Client: The site I want to bind has a single tryptophan, set among helices rich in leucine. It belongs to a DUF29 domain-containing protein from Aurantimonas.

Target sequence: MSDNTVPDRTAHASDFFAWSQDQARLLRRLPGLCPDLPHALDLENVAEEIEDLGRAELAALESQIRNIFVHLIKACSDPASRAIPHWRTEATIFHAELVQRFFPSLRQRIDLQQTWRLALRIAHAALREHGREIGADMPADCPFRLDELVAEDFDFDQAAARLAIQRNADRTS

My starting design is a 64-residue minibinder: MSSRTRFIIEALMEFIREFRENKGNLSRDEKREMLREILEYILELIKLYFDSYDDEIFREIFFA

Backbone model:
Amino acid sequence: MSDNTVPDRTAHASDFFAWSQDQARLLRRLPGLCPDLPHALDLENVAEEIEDLGRAELAALESQIRNIFVHLIKACSDPASRAIPHWRTEATIFHAELVQRFFPSLRQRIDLQQTWRLALRIAHAALREHGREIGADMPADCPFRLDELVAEDFDFDQAAARLAIQRNADRTS
Amino acid sequence: MSSRTRFIIEALMEFIREFRENKGNLSRDEKREMLREILEYILELIKLYFDSYDDEIFREIFFA
Repeated sequence: MSDNTVPDRTAHASDFFAWSQDQARLLRRLPGLCPDLPHALDLENVAEEIEDLGRAELAALESQIRNIFVHLIKACSDPASRAIPHWRTEATIFHAELVQRFFPSLRQRIDLQQTWRLALRIAHAALREHGREIGADMPADCPFRLDELVAEDFDFDQAAARLAIQRNADRTS
Repeated sequence: MSSRTRFIIEALMEFIREFRENKGNLSRDEKREMLREILEYILELIKLYFDSYDDEIFREIFFA
């Protein structure tokens, strides 16, 4: 439950990525504002560490999305697989972490198309280990919007079914 | 530089050293909390440097 009555301050207080980038920017401006600070006070190192922590959060979220995509692609490509219950369980875990850690400032930083393309390569390799192939009509570009993926009601089976329907429509059209 | 300001600077340098030396063993949440504590000390240092200046300049630095 969020309270949107003070959006800018609340967004920064609750949005760790935005906060981390803002703090790093401010720390780097500080020596110019306070020129007699001791050089031994390593503010640049603190700024780098805060910035890196924010970037690690972004990378972790992109990894969760990628893992969801890999399982969707595998489930769509091999719908008789006995591993689908396992893939569904793992995707549920990945999605729970994604929802818990997603913040609005990450929306413009997540490269969803590149994440999808990487997932296609990973899924292809995994399927070939079991003598399977990704269908030639699998979308080359991500068919999901980020808002769908971070929604609390995201459903693995519905997403996989939607992906399969989109593939079949492309083939019959 | 006042003795209070020097004390805060020396404490802050030690906190930053401690963080740097321990960060490889810290979880993401632990790193976040230690960095928050470091930033609170930096805010106190800034207040001492800008003592009787006005809070508007201080807010512009940290809330802009």

Consultant: Every effect on binding here is inferred from computed models of the complex and how their interfaces are rated, so neither structures nor outcomes are measured. The starting design has no reliable placement on the target. We compare each mutant with the parent, meaning the best design so far.

Client: What about F to V at position 62, in a binder loop?

Consultant: F62 has no contacts we can trust, and computed binding stays about level. The mutant is just as hard to place, so the parent stays.

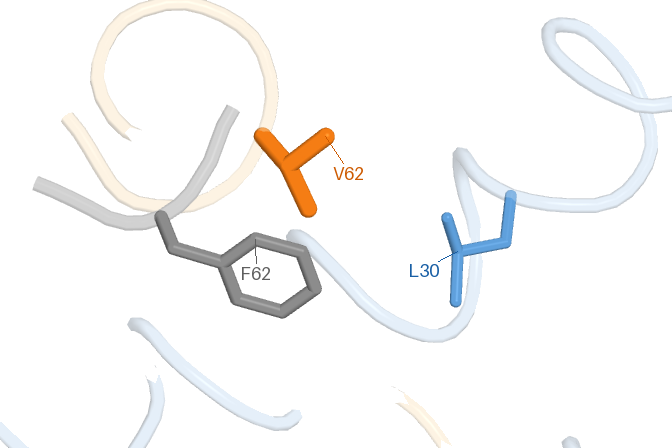
F to V at position 62 near target L30, with the old binder laid onto the new pose; close-ups show old side chains in gray, new ones in orange and target residues in blue. Each close-up shows one of several predicted models, with close polar atoms joined by dashes; the description keeps to bonds found in a majority of the models.

Client: And F to Y at position 19, in the binder's first helix?

Consultant: F19 has no known partner either. The substitution is predicted to improve binding, and this mutant becomes the parent. Y19 lies against target E49 and hydrogen-bonds to it. Tyrosine adds only a hydroxyl, which probably gives the ring a specific anchor on that carboxylate.

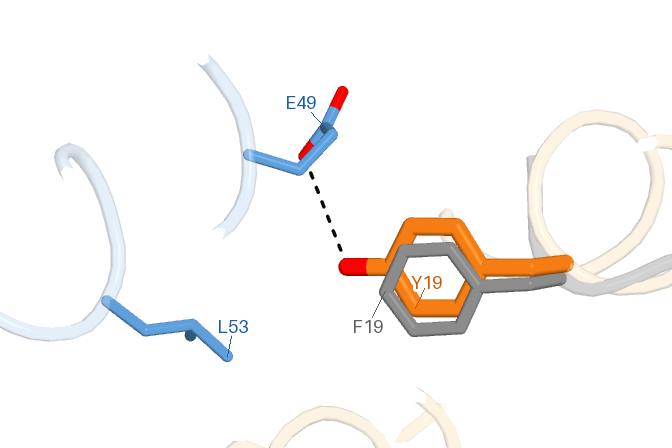
F to Y at position 19, with target E49 and L53.

Client: Suppose we combine Y to T at position 19, E to Q at position 60 and F to H at position 63.

Consultant: Y19 holds target E49, E60 forms a salt bridge with target R29, and F63 rests on target P7. The mutant ranks lower and is dropped. It cannot be placed reliably. Shorter reach, lost charge or a more polar ring could each be responsible.

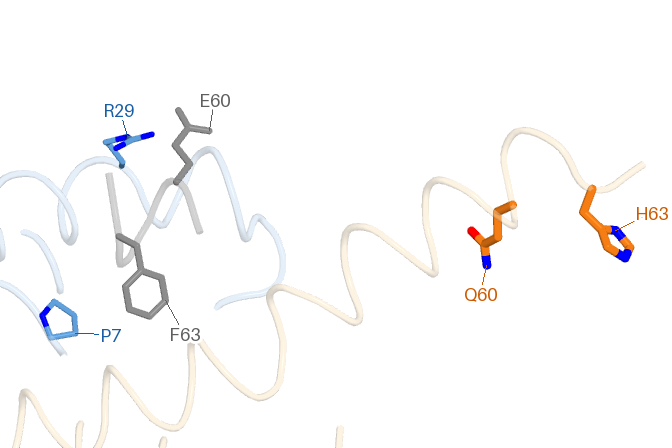
E to Q at position 60 and F to H at position 63, laid onto the earlier pose, with target P7 and R29.

Client: How about R to E at position 20, I to V at position 57 and E to W at position 60?

Consultant: R20 pairs with target D42, I57 grazes target L33, and E60 has its bridge to target R29. Computed binding goes up, so all three substitutions carry forward. E20 hydrogen-bonds to target N45, though it sits near the like charge of target E49, while V57 and W60 find no consistent partner. The binder repositions, bringing I9, M13 and Y49 against target L37, L41 and C34, respectively, as Y49 loses a hydrogen bond to the backbone of target D36. The added nonpolar contact may explain the gain, but no single substitution can take credit.

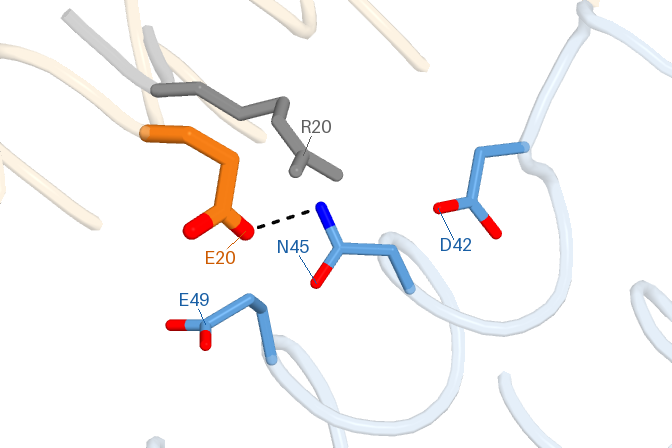
R to E at position 20, with target D42, N45 and E49.

Client: What does Y to I at position 49 do, in the second helix?

Consultant: Binder Y49 covers target C34, D36 and L37, and still has a hydrogen bond to D36. This mutant is expected to be a much weaker binder, so we keep the tyrosine. The model no longer settles on a placement, suggesting that a short, branched side chain cannot replace a broad ring along this target loop.

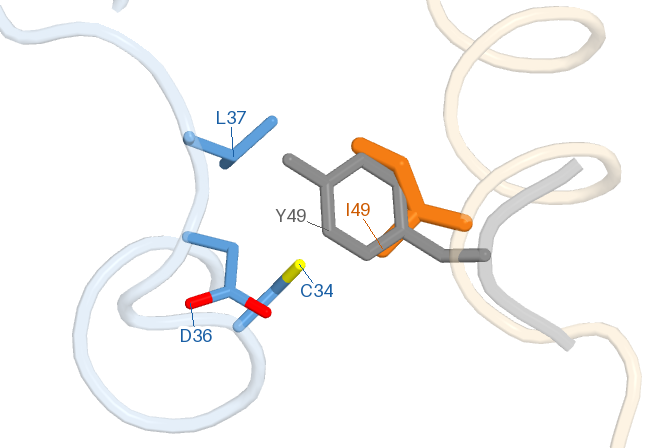
Y to I at position 49, with target C34, D36 and L37.

Client: Take M to F at position 13, K to I at position 23 and I to L at position 38.

Consultant: M13 lies against target A40 and L41, K23 forms a salt bridge with target E49, and I38 meets target V46. Computed binding goes down sharply, and the parent stands. The docking becomes uncertain. Isoleucine cannot keep the salt bridge, but the altered shapes at the other positions may matter too.

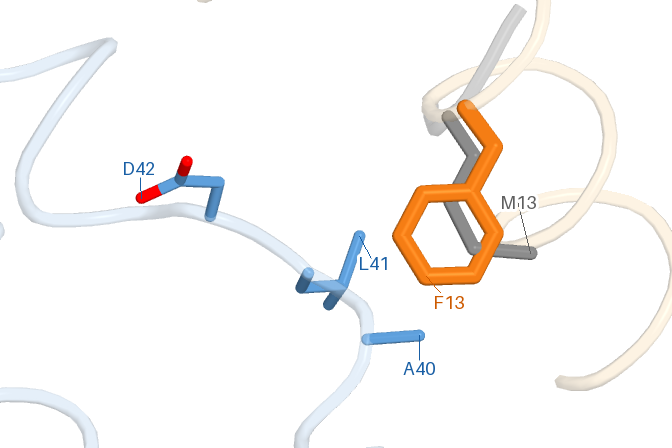
M to F at position 13, with target A40, L41 and D42.

Client: And M to G at position 1?

Consultant: M1 only brushes target D36. The mutant ranks about the same and is not adopted. G1 has no lasting contact, and the binder moves so that I61 meets target L26 while I9 leaves target L37. The terminal side chain seems dispensable.

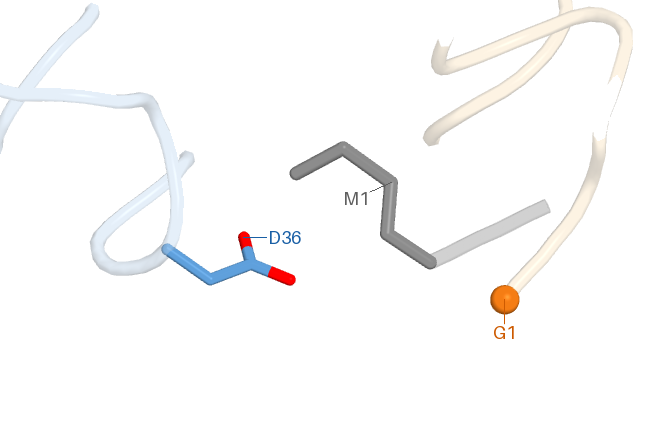
M to G at position 1, with target D36.

Client: What happens with L to P at position 39?

Consultant: L39, in the second helix, nestles against that tryptophan, target W19, along with target L27 and I50. Proline is predicted to impair binding severely, so leucine stays. No dependable complex emerges. Proline offers less nonpolar reach and lacks the backbone NH a helix needs, so both the contact and the helix probably suffer.

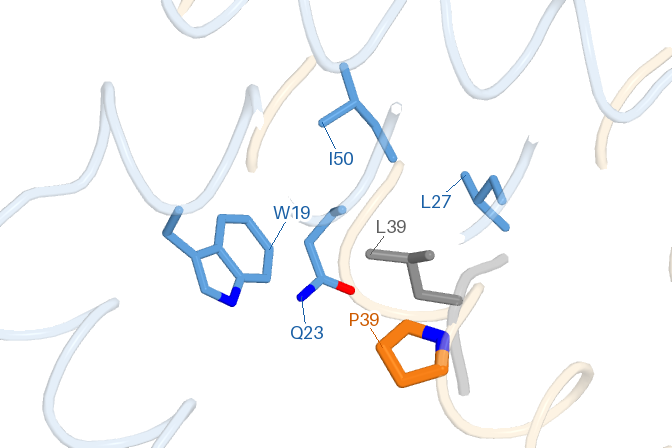
L to P at position 39, laid onto the earlier pose, with target W19, Q23, L27 and I50.

Client: How does L to F at position 45 fare?

Consultant: L45 makes glancing contact with target L37 and L41. Computed binding hardly moves, leaving the parent in place. F45 does settle against target L30, C34 and L37, so there is room for a ring, but the contacts don't explain why it brings no gain.

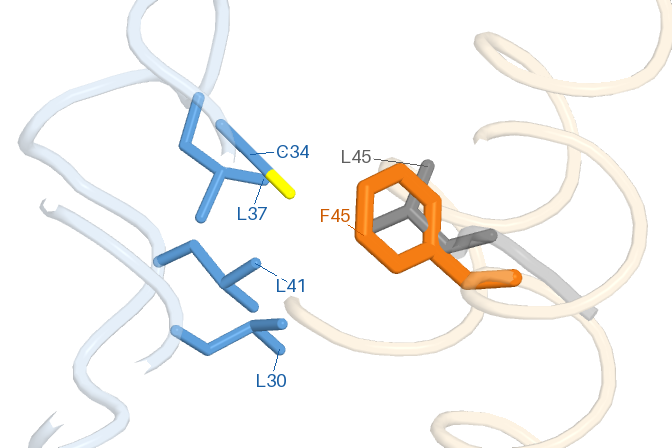
L to F at position 45, with target L30, C34, L37 and L41.

Client: Consider Y to H at position 19, I to R at position 42 and F to A at position 63.

Consultant: Y19 bonds to target E49, I42 sits against target L27 and L43, and F63 now touches target Q23 and L26. The mutant is predicted to bind far more weakly and is set aside. Its position on the target is unresolved. Putting a charge among leucines is a plausible cause, though both aromatic positions also change.

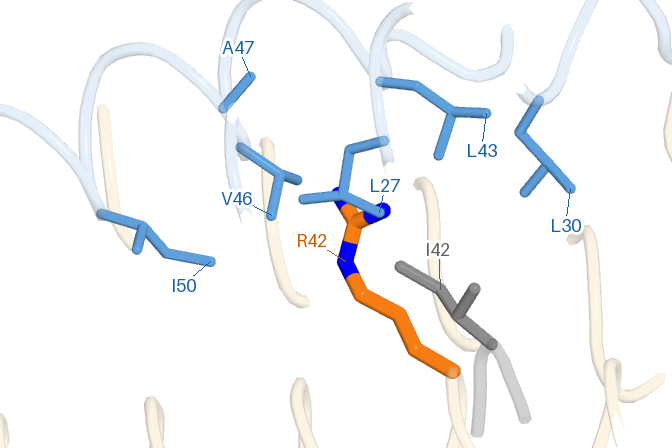
I to R at position 42, laid onto the earlier pose, with target L27, L30, L43, V46, A47 and I50.

Client: What of M to F at position 1, I to V at position 42 and I to M at position 46?

Consultant: M1 skims target D36, I42 meets target L27 and L43, and I46 touches target L30. Predicted binding is essentially unchanged, as is our parent. In a somewhat different arrangement, F1 rests on target D36, V42 keeps only target L27, and M46 reaches target C34 as well as L30. The patch seems to tolerate these nonpolar swaps, though gains and losses could be cancelling.

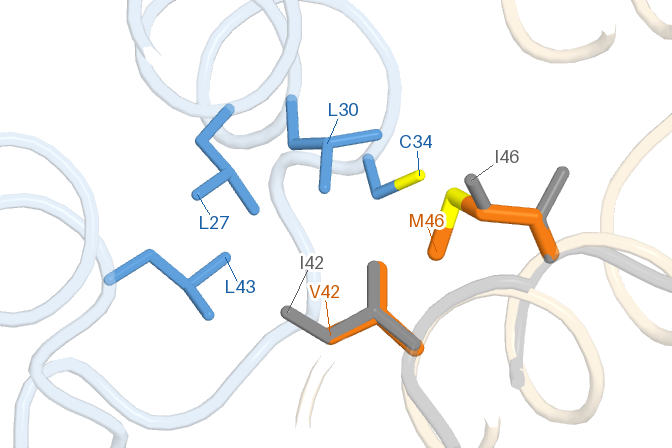
I to V at position 42 and I to M at position 46, with target L27, L30, C34 and L43.

Client: And I to Y at position 9, in the first helix?

Consultant: I9 touches target L37 and P38. The mutant is expected to be a much stronger binder and takes over as parent. Y9 keeps only P38, but the binder reseats itself: L39 gains target Q23, I42 gains target V46, and V46's binder-side neighbour I16 lets go of it. Binder I46 also gains target L37, while L39 leaves target I50 and Y49 loses its hydrogen bond to target D36. Aromatic rings sit well against proline, and this one may favor a better seating of the second helix.

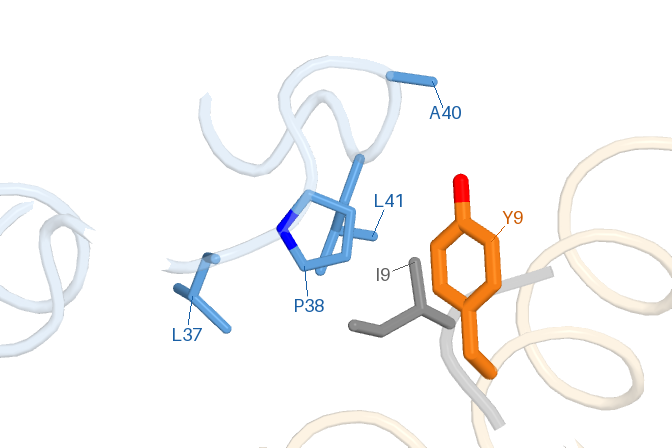
I to Y at position 9, with target L37, P38, A40 and L41.

Client: Then Y to V at position 9, I to M at position 38 and E to D at position 56?

Consultant: Y9 leans on target P38 and I38 on target V46. E56 forms salt bridges with target R25 and R29 and touches target L26. This mutant ranks far lower, so none of it is kept. V9 and M38 retain their partners, but D56 has none, perhaps because aspartate is too short. The binder also moves, gaining contacts elsewhere but giving up those that L39, I42 and I46 acquire with Y9. Either loss could matter.

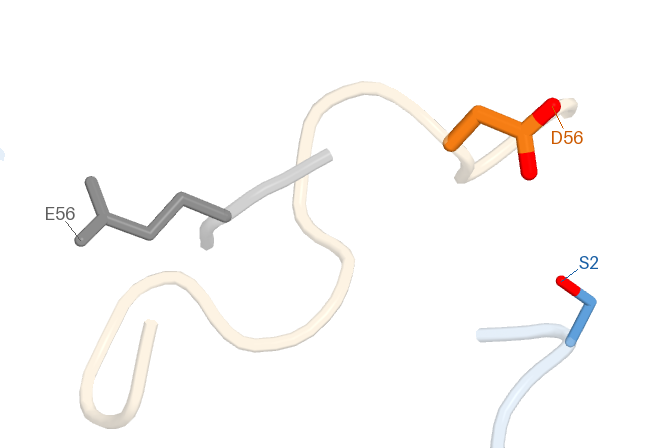
E to D at position 56, with the old binder laid onto the new pose and target S2 drawn.

Client: What about L to G at position 39, I to M at position 46 and Y to P at position 49?

Consultant: L39 contacts target W19, Q23 and L27, I46 contacts target L30 and L37, and Y49 spans target D36 to P38. Computed binding goes down steeply, and we stay with the parent. No convincing placement remains. Glycine and proline remove large side chains and tend to destabilize helices, making them likelier causes than the methionine, which appears in an earlier neutral mutant.

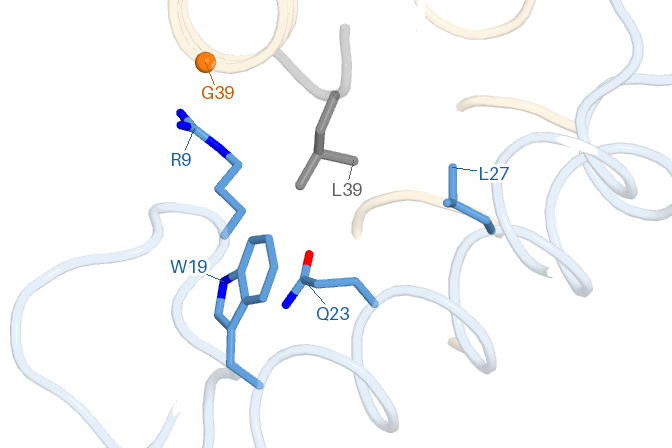
L to G at position 39, laid onto the earlier pose, with target R9, W19, Q23 and L27.

Client: Does I to L at position 61, in the third helix, matter?

Consultant: I61 just grazes target R9. The mutant ranks about level with the parent, which we retain. L61 makes the same faint contact, so branching probably matters little here.

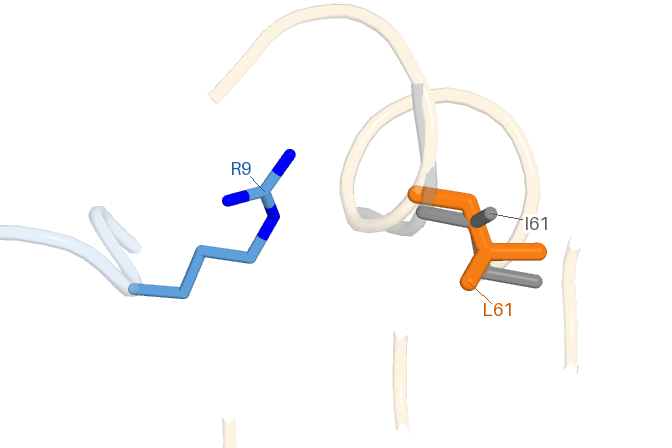
I to L at position 61, with target R9.

Client: And Y to S at position 53, in the loop after the second helix?

Consultant: Y53 has no persistent contact with the target. Serine is predicted to impair binding, so it is not carried forward. S53 finds no partner either, yet binder I38 and I42 lose target V46, and binder D54 loses its salt bridge to target R29. The tyrosine may support the binder's own shape.

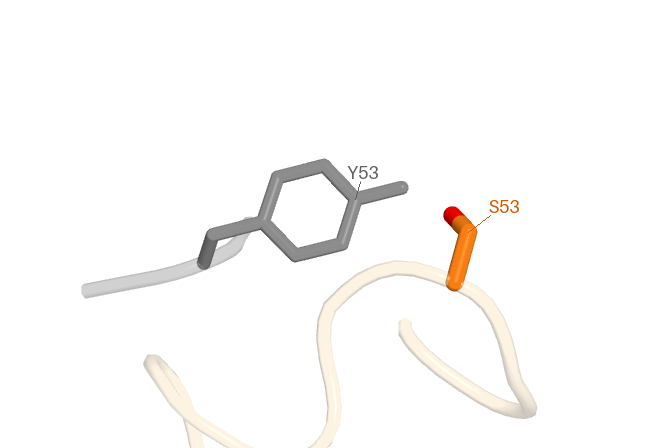
Y to S at position 53, with the old binder laid onto the new pose and no target residue close enough to draw.

Client: How about I to V at position 46, F to P at position 63 and A to P at position 64?

Consultant: I46 lies against target L30 and L37. F63 brushes target V6, and A64 skims target V6 through R9. The mutant is predicted to bind more tightly and becomes the parent. V46 keeps the same partners, P63 rests on target R9, and P64 has no regular contact. Binder R28 also settles against target E57, and L45 against target L37. A stiffer tail or a closer fit from valine could help, but we cannot separate them.

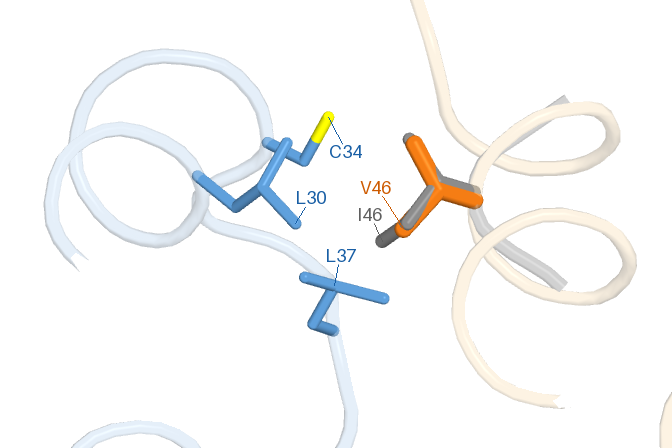
I to V at position 46, with target L30, C34 and L37.

Client: What does R to M at position 28 do?

Consultant: R28, in the second helix, lies along target L53, A56 and E57, forming a salt bridge with E57 despite the nearby positive charge of target R101. Computed binding goes down, so arginine stays. M28 touches the same residues without the bridge, and binder D29 loses its own bridge to target R101. Charge pairing here seems to outweigh the repulsion.

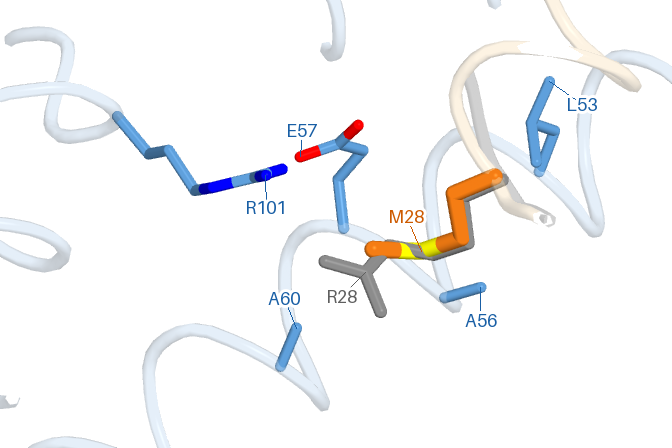
R to M at position 28, with target L53, A56, E57, A60 and R101.

Client: Which design comes out best overall?

Consultant: The one carrying Y9, Y19, E20, V46, V57, W60, P63 and P64. It ranks far higher than the start and has a confidently predicted interface.

Its sequence is: MSSRTRFIYEALMEFIREYEENKGNLSRDEKREMLREILEYILELVKLYFDSYDDEVFRWIFPP

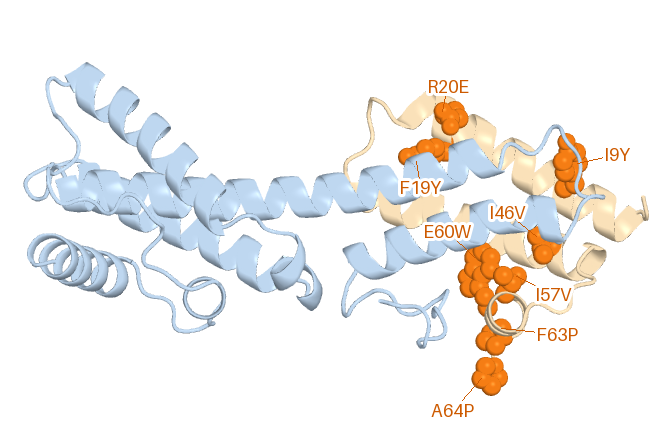
The whole final complex, with the target in pale blue, the binder in pale orange and side chains that differ from the start as orange spheres.

Client: So what does this target want from a binder?

Consultant: The predictions favor a helix with a nonpolar face. Binder L35, I38, L39, I42 and V46 cover target W19, L27, L30, L37, L43, V46 and I50. Tyrosines at binder positions 9 and 49 suit the target loop around P38. Binder W60, without a steady partner when introduced, ends up against target R9, L26, L27 and L30 and hydrogen-bonds to target Q23, though its contribution is never isolated.

Around that core, the models favor matched polar groups: binder Y19 and K23 for target E49, binder R28 and R32 for target E57, binder D29 for target R101, and binder D54 and E56 for target R29, with E56 also reaching R25.

They disfavor proline at binder position 39, isoleucine at 49, losing the charge at 28 and shrinking Y53 to serine, even though it makes no steady contact. With less certainty, since these come in combined mutants, they argue against a charge at binder position 42, glycine at 39 and a shorter acid at 56.